Engineer: The target is a type II toxin-antitoxin system VapC family toxin from unclassified Methylocystis.

Target sequence: MSLVLDSSVALAYCFDEEITPQILATFDRVIDEGIVVPSLWRYEVANVLALAERRGRVTLGFPKIAFDRFEKISIVLDEESDEQAWTTTIRLAALYNLTVYDAAYLELAQRRRLPLATLDAALAQAARVAGVETLI

Starting nanobody, numbered sequentially: QVQLVESGGGLVQPGGSLRLSCVDSRSIPMFPSVNWYRQAPGKERELVAALFSDESTKYADSVKGRFTISRDNAKNTVYLQMRDLKPEDTAVYYCNLGGTRSGGTGPWGQGTQVTVSS

The two are predicted to dock like this:
Amino acid sequence: MSLVLDSSVALAYCFDEEITPQILATFDRVIDEGIVVPSLWRYEVANVLALAERRGRVTLGFPKIAFDRFEKISIVLDEESDEQAWTTTIRLAALYNLTVYDAAYLELAQRRRLPLATLDAALAQAARVAGVETLI
Amino acid sequence: QVQLVESGGGLVQPGGSLRLSCVDSRSIPMFPSVNWYRQAPGKERELVAALFSDESTKYADSVKGRFTISRDNAKNTVYLQMRDLKPEDTAVYYCNLGGTRSGGTGPWGQGTQVTVSS
């Protein structure tokens, strides 16, 4: 069974100083079962990695290494997420005091009845209150 | 779970060379940093070399210039090339996943024995 992966967890896997046993255990499941993500996920990952390279946090060319590694995982784009942005997702953002970007992950996990992995405490708490299983 | 398997150890004379291999048993396409550690009898496990996720490296002072860590992405294998081996390099060598923290993050395997003696 798949899972919804917040970009925060994916990025923690990319940055050596952010890796924990929980992140590694989560990625064992990600590799075995694949992930379902909203369309914004790819842009969030790309943006953070591009900024990390520009600011010298990682060496030149690291984003391409990371993208090539992510492409070996089963990544399913949820095509209904965009349709929810101006309806359910913005309502969840208001209800739980989340950014709309974070609420997109909650909406997806709730609609598909999938567990959610996130390092964002506010999103994780909202997910638990909303009845979505959290992996971290 | 990720399980890393070490191989390539053996008995070698001082000044000799060995190449150790570290393979993920599941051949996972993504690796966090992979580090080599060693443990001599009666001593604590120590970091020998680190290969970070951006492919930069770090070495213990005792092995700088003699040991080289590298990765073959096509084989999903990390190597430790050891040259100019000395008796004090005798130990069980382990590879393990590790971020910027040097403690290792997964279960430890059996390791591979390197013995340097005349």

Analyst: All structures and binding outcomes here are predicted, and none are measured.

Engineer: Tell me if S53F compromises binding.

Analyst: It doesn't; predicted binding strengthens, and we keep it. In CDR2, Ser53 hydrogen-bonds to the target's Cys14, Asp16 and Arg69. Phe53 instead lies against the target's Cys14, Phe62, Ile65, Ala66 and Arg69, while CDR3 picks up hydrogen bonds to Asp16. This largely nonpolar patch seems to reward a hydrophobic side chain.

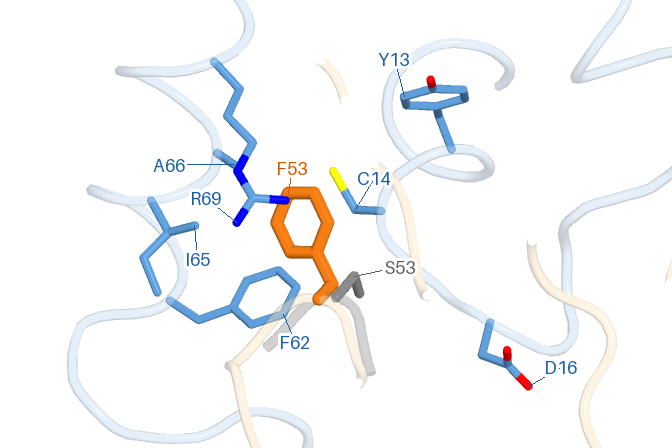
S53F beside the target's Cys14, Phe62, Ile65 and Arg69, with the old side chain gray, the new one orange and target residues blue. Only one of the repeated predictions is pictured each time, with dashes for its possible hydrogen bonds; the text follows the consensus of the predictions, so the two can differ.

Engineer: Do I28V, F52R, D54Y and G98N together do anything to binding?

Analyst: Yes, they weaken it sharply in the prediction. The binder's Ile28, Phe52 and Asp54 previously touch the target's Ile31, Asp16 and Phe62, respectively. The variant has no reliable placement, so I can't single out a cause.

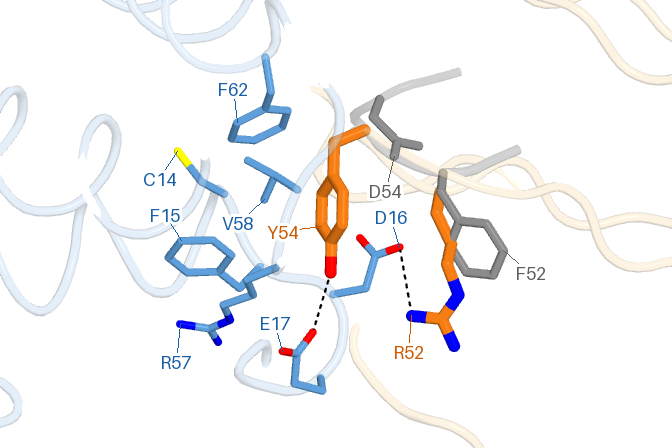
D54Y and F52R near the target's Asp16, Glu17 and Phe62.

Engineer: Describe the binding consequence of P32F.

Analyst: Improvement, as predicted, and it carries forward. In CDR1, Pro32 touches the target's Tyr13 and Ile19; Phe32 also reaches Leu24 and Phe27. The larger ring probably fills this hydrophobic surface better, outweighing the binder's lost Met30 hydrogen bond to target Tyr13.

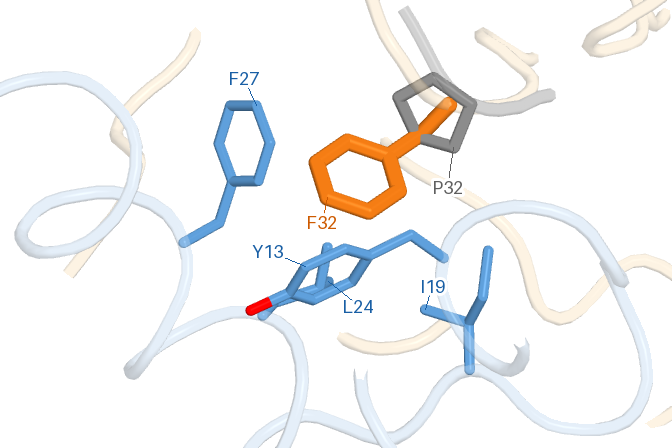
P32F with the target's Tyr13, Ile19, Leu24 and Phe27.

Engineer: What's the binding verdict on N35K with T100R?

Analyst: Unfavorable: weaker predicted binding. Binder position 35 makes no lasting contact either way. In CDR3, Thr100 only grazes the target's Asp16, and Arg100 bonds to it backbone to backbone, without a salt bridge. Meanwhile, CDR2 loses contacts with the target's Ile65 and Thr59. Either substitution could be responsible.

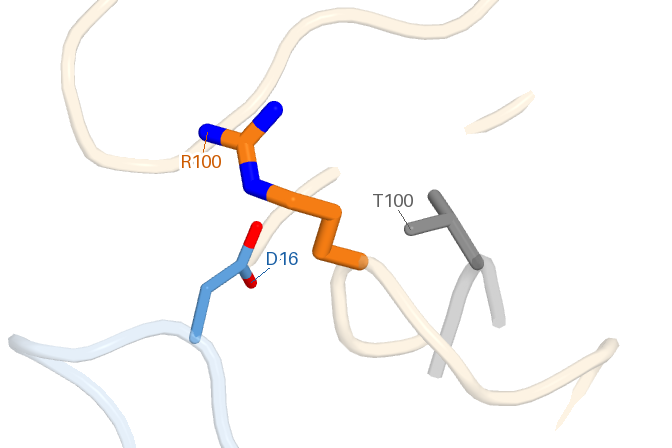
T100R beside the target's Asp16.

Engineer: Tell me if I28P with F31L compromises binding.

Analyst: Yes, modelled binding is badly compromised. Both sit in CDR1. Replacing Ile28 with proline loses the target's Phe27, and replacing Phe31 with leucine loses the target's Ile73. Reduced hydrophobic coverage may explain it, though proline could also strain the loop.

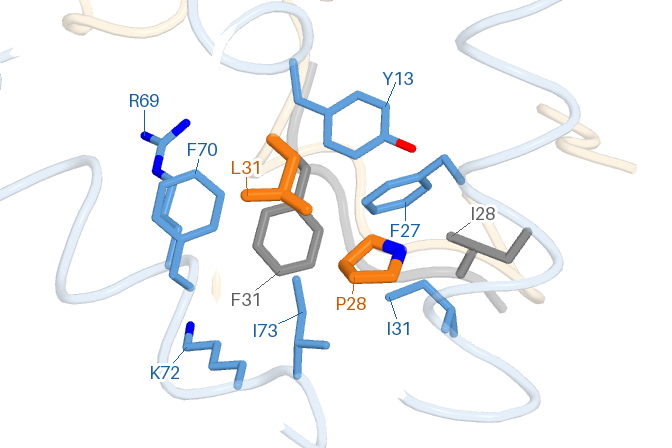
F31L and I28P near the target's Phe27, Ile31, Arg69 and Ile73.

Engineer: Do F31Y, G98H, T105F and G106I change binding at all?

Analyst: Yes, the predicted loss is large, with no dependable pose. Beforehand, the binder's Phe31 meets the target's Phe27, Arg69 and Ile73, and its Thr105 meets Ile19, Pro21 and Leu24. Enlarging all these residues, including CDR3 glycines at the contact edge, may crowd the interface.

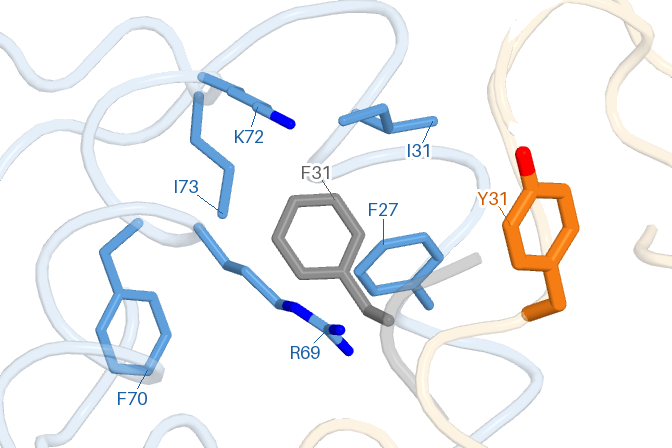
F31Y, laid onto the earlier design's pose, near the target's Phe27, Arg69 and Ile73.

Engineer: What is the consequence of R26K?

Analyst: None, to judge by the prediction, so Arg26 stays. This CDR1 arginine forms a salt bridge with the target's Asp28, whereas lysine pairs with Asp32. Either positive side chain appears to suit this acidic stretch of helix.

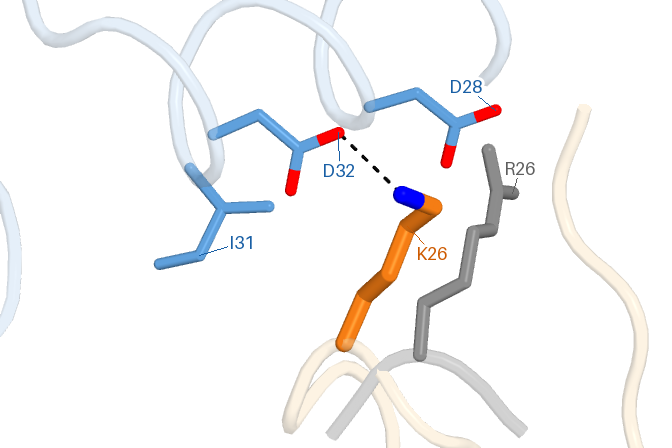
R26K with the target's Asp28, Ile31 and Asp32, the old binder laid onto the new pose.

Engineer: What's the verdict on S33Y?

Analyst: Unfavorable: computed binding weakens. Ser33 in CDR1 hydrogen-bonds to the target's Asp16. Tyrosine bonds to the backbone of Cys14 and Asp16, but the pose shifts and the binder's Phe32 loses the target's Ile19 and Leu24. The extra bulk seems to displace a valuable neighbor.

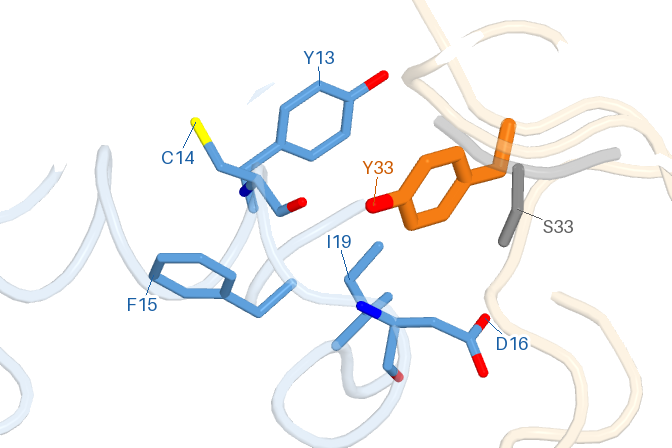
S33Y near the target's Cys14, Phe15, Asp16 and Ile19.

Engineer: Tell me if F32D, G98S, R101Y and G106Y compromise binding.

Analyst: Yes, severely in the prediction, which finds no convincing pose. The binder's Phe32 gives way to a charge, a poor chemical match for the target's Tyr13, Ile19, Leu24 and Phe27. That is a plausible cause, but the CDR3 substitutions may contribute.

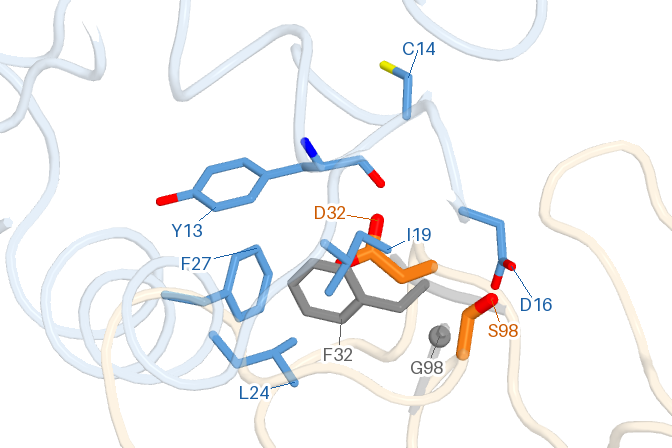
F32D and G98S, laid onto the earlier design's pose, near the target's Tyr13, Asp16, Ile19 and Phe27.

Engineer: Do R26K, T100P, R101K and S102L do anything to binding?

Analyst: Yes, they strengthen predicted binding, and all carry forward. The old CDR3 residues hardly engage the target. Now Pro100 rests on its Asp16 and Glu17, Lys101 hydrogen-bonds to the Glu17 backbone, and Leu102 covers Ile19, Thr20 and Pro21. Binder position 26 loses its salt bridge. Since R26K alone is neutral, the gain probably comes from the CDR3 substitutions as a group.

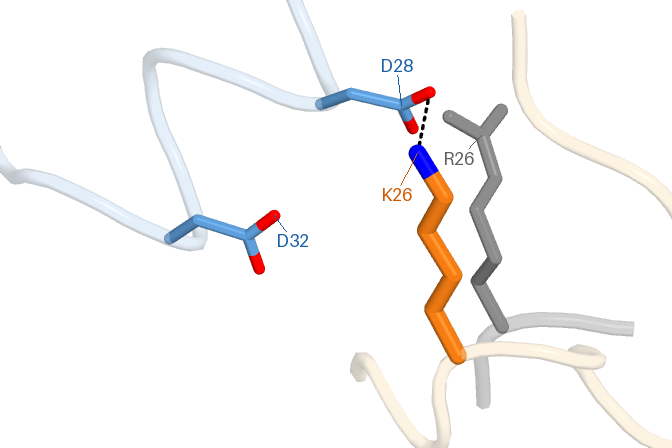
R26K beside the target's Asp28 and Asp32.

Engineer: Give me a verdict on F53Y.

Analyst: Decline, in predicted binding. The binder's Tyr53 keeps the target's Phe62 but leaves Cys14, Ile65 and Ala66 for Asp16 and Val58. The added hydroxyl probably fits poorly in the nonpolar spot that phenylalanine occupies.

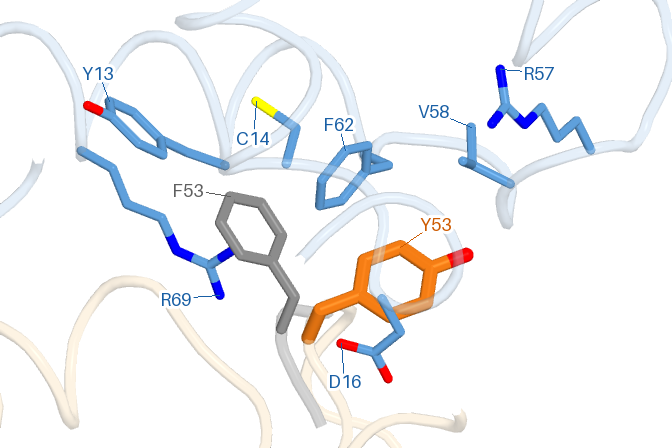
F53Y near the target's Cys14, Asp16, Val58 and Phe62.

Engineer: What's the binding verdict on K58N?

Analyst: Indifferent: no real predicted change, so the best design so far stands. Neither lysine nor asparagine at this CDR2 position holds a steady contact with the target.

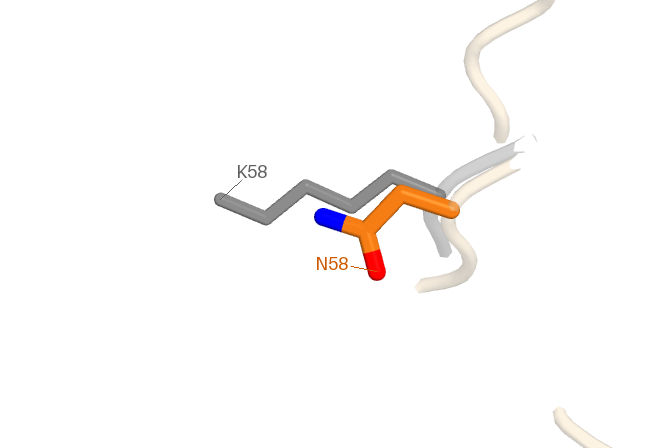
K58N, with no target residue close enough to be drawn.

Engineer: Tell me if K26R, P100F, K101L and L102S compromise binding.

Analyst: Yes, predicted binding falls steeply. The binder's Arg26 forms salt bridges with the target's Asp28 and Asp32, but Leu101 and Ser102 let go of the target's stretch from Glu17 to Pro21. Phe100 makes only a backbone hydrogen bond to Asp16. The salt bridges apparently cannot make up for the CDR3 losses.

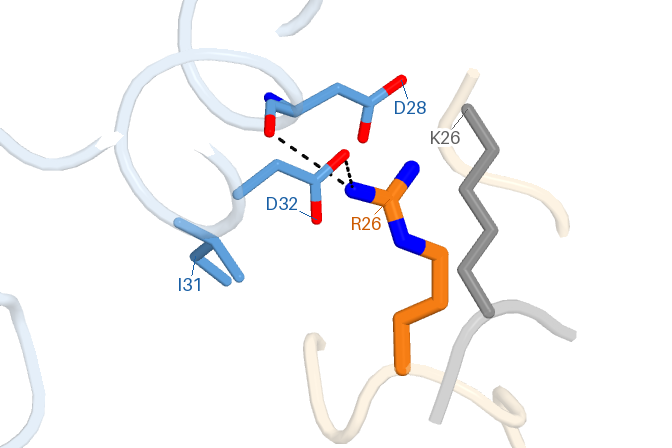
K26R with the target's Asp28, Ile31 and Asp32.

Engineer: Does L97K affect binding at all?

Analyst: Yes, it weakens it in the model. Both side chains, at the base of CDR3, touch the target's Leu24, but the binder's Pro100 now loses Asp16 and Glu17. A charge beside a leucine is a poorer match and may unsettle the loop.

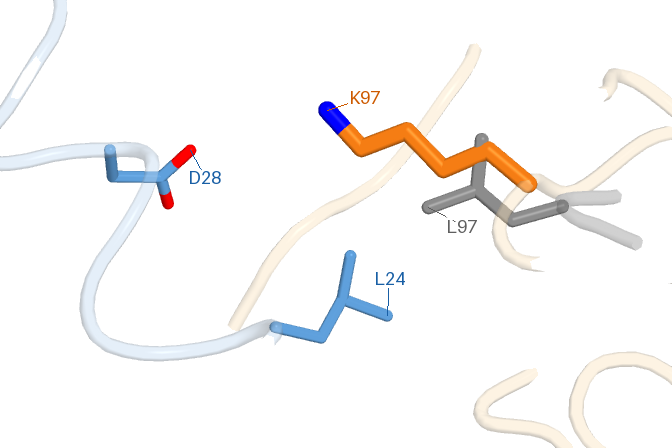
L97K near the target's Leu24 and Asp28.

Engineer: Sum up I28H, F31P, F52M and F53Y.

Analyst: Decline, computationally. The binder's His28 gains hydrogen bonds to the target's Tyr13 and Asp28, yet its positions 28, 31 and 32 all lose the target's Phe27. Met52, like Phe52, only skims target Asp16. F53Y is already unfavorable alone, so the cost of uncovering Phe27 is uncertain.

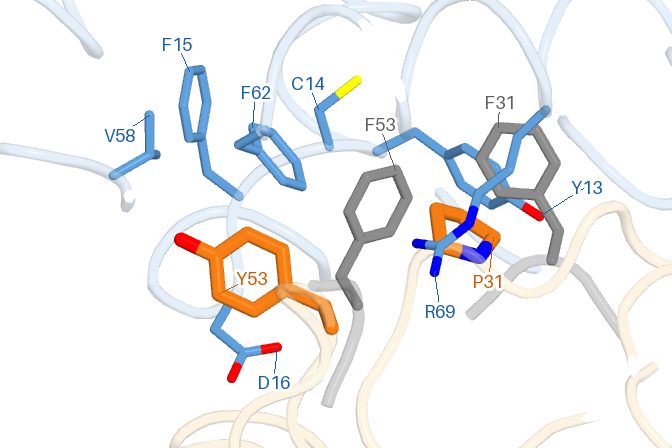
F53Y and F31P near the target's Tyr13, Cys14, Phe62 and Arg69.

Engineer: What's the verdict on F52R, F53L, G99R and L102G?

Analyst: Unfavorable: much weaker predicted binding. The binder's Arg99 gains a salt bridge with the target's Glu17, but Arg52 finds no partner. Leu53 retains only the target's Cys14 and Phe62, and Gly102 abandons Ile19, Thr20 and Pro21. With these changes combined, no single one can take the blame.

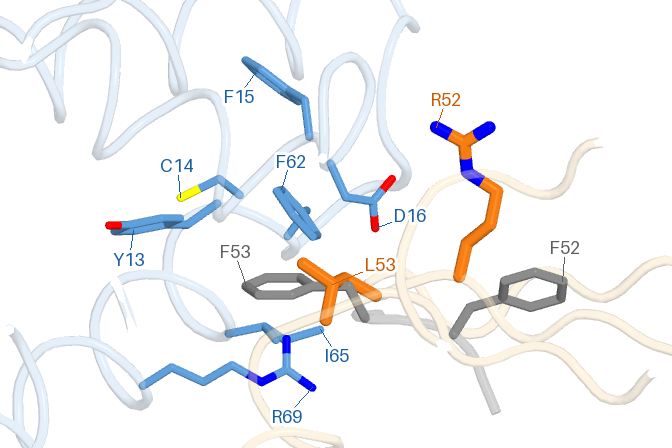
F53L and F52R near the target's Cys14, Asp16 and Phe62.

Engineer: Tell me if P100F compromises binding.

Analyst: Yes, predicted binding drops. Phe100 keeps the target's Asp16 but loses Glu17, and the binder's Leu102 comes away from Ile19, Thr20 and Pro21. Proline's rigid backbone probably helps hold CDR3 in a shape that presents the leucine.

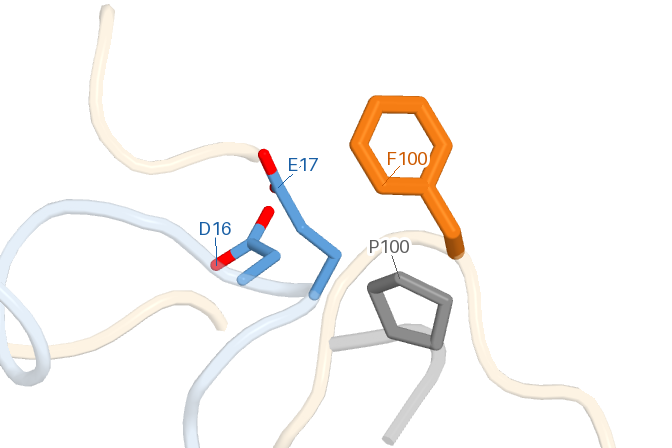
P100F with the target's Asp16 and Glu17, the old binder laid onto the new pose.

Engineer: Does F53L with K58N do anything to binding?

Analyst: Yes, predicted binding strengthens greatly, and both are kept. The binder's Leu53 gives up the target's Ile65 and Ala66 for Phe15 and Asp16, retaining Cys14, Phe62 and a backbone hydrogen bond to Arg69. The binder's Phe31 moves toward the target's Ile31 and Lys72, and framework Asn73 hydrogen-bonds to that lysine.

Asn58 makes no steady contact and is neutral alone, which points to leucine, perhaps because a smaller hydrophobe lets the binder settle better. The earlier Leu53 variant therefore probably suffers from its other substitutions.

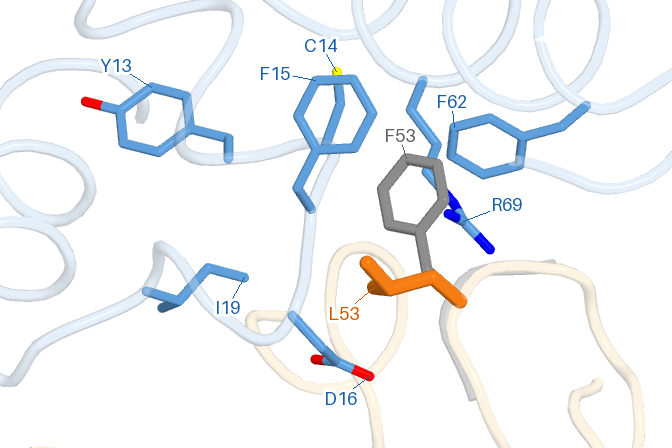
F53L with the target's Cys14, Phe15, Asp16, Phe62 and Arg69.

Engineer: Which design is best overall?

Analyst: That last variant, with a confidently modelled interface and far stronger predicted binding than the start. It carries R26K, P32F, S53L, K58N, T100P, R101K and S102L.

Final sequence: QVQLVESGGGLVQPGGSLRLSCVDSKSIPMFFSVNWYRQAPGKERELVAALFLDESTNYADSVKGRFTISRDNAKNTVYLQMRDLKPEDTAVYYCNLGGPKLGGTGPWGQGTQVTVSS

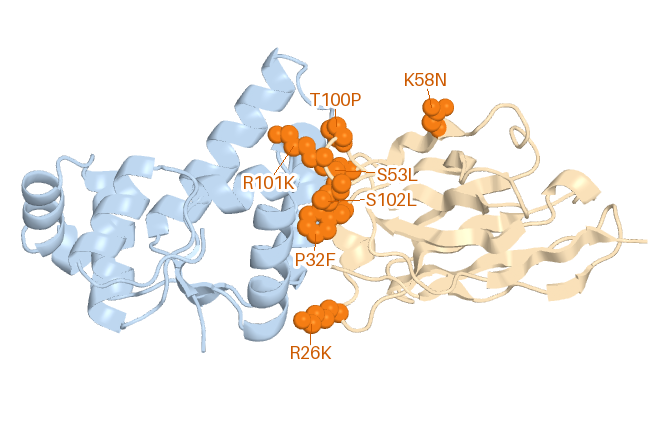
The final complex, with the target pale blue, the binder pale orange and side chains that differ from the start as orange spheres.

Engineer: What does this target want from a binder?

Analyst: The predictions favor hydrophobic contact from all three loops. In CDR1, Phe32 covers the target's Tyr13, Ile19, Leu24 and Phe27, with the binder's Ile28 and Phe31 alongside. In CDR2, position 53 does best with leucine against the target's Cys14 and Phe62. CDR3 favors Leu97 on target Leu24 and a rigid Pro100, with Lys101 and Leu102 following the target from Glu17 to Pro21.

Polar contacts complete the modelled interface: a small Ser33 bonds to target Asp16, Glu55 pairs with target Arg69, and lysine or arginine at binder position 26 faces the acidic Asp28 and Asp32.

The predictions argue against tyrosine at binder positions 33 and 53, lysine at 97 and phenylalanine at 100. More tentatively, avoid trading hydrophobic coverage for extra hydrogen bonds or salt bridges.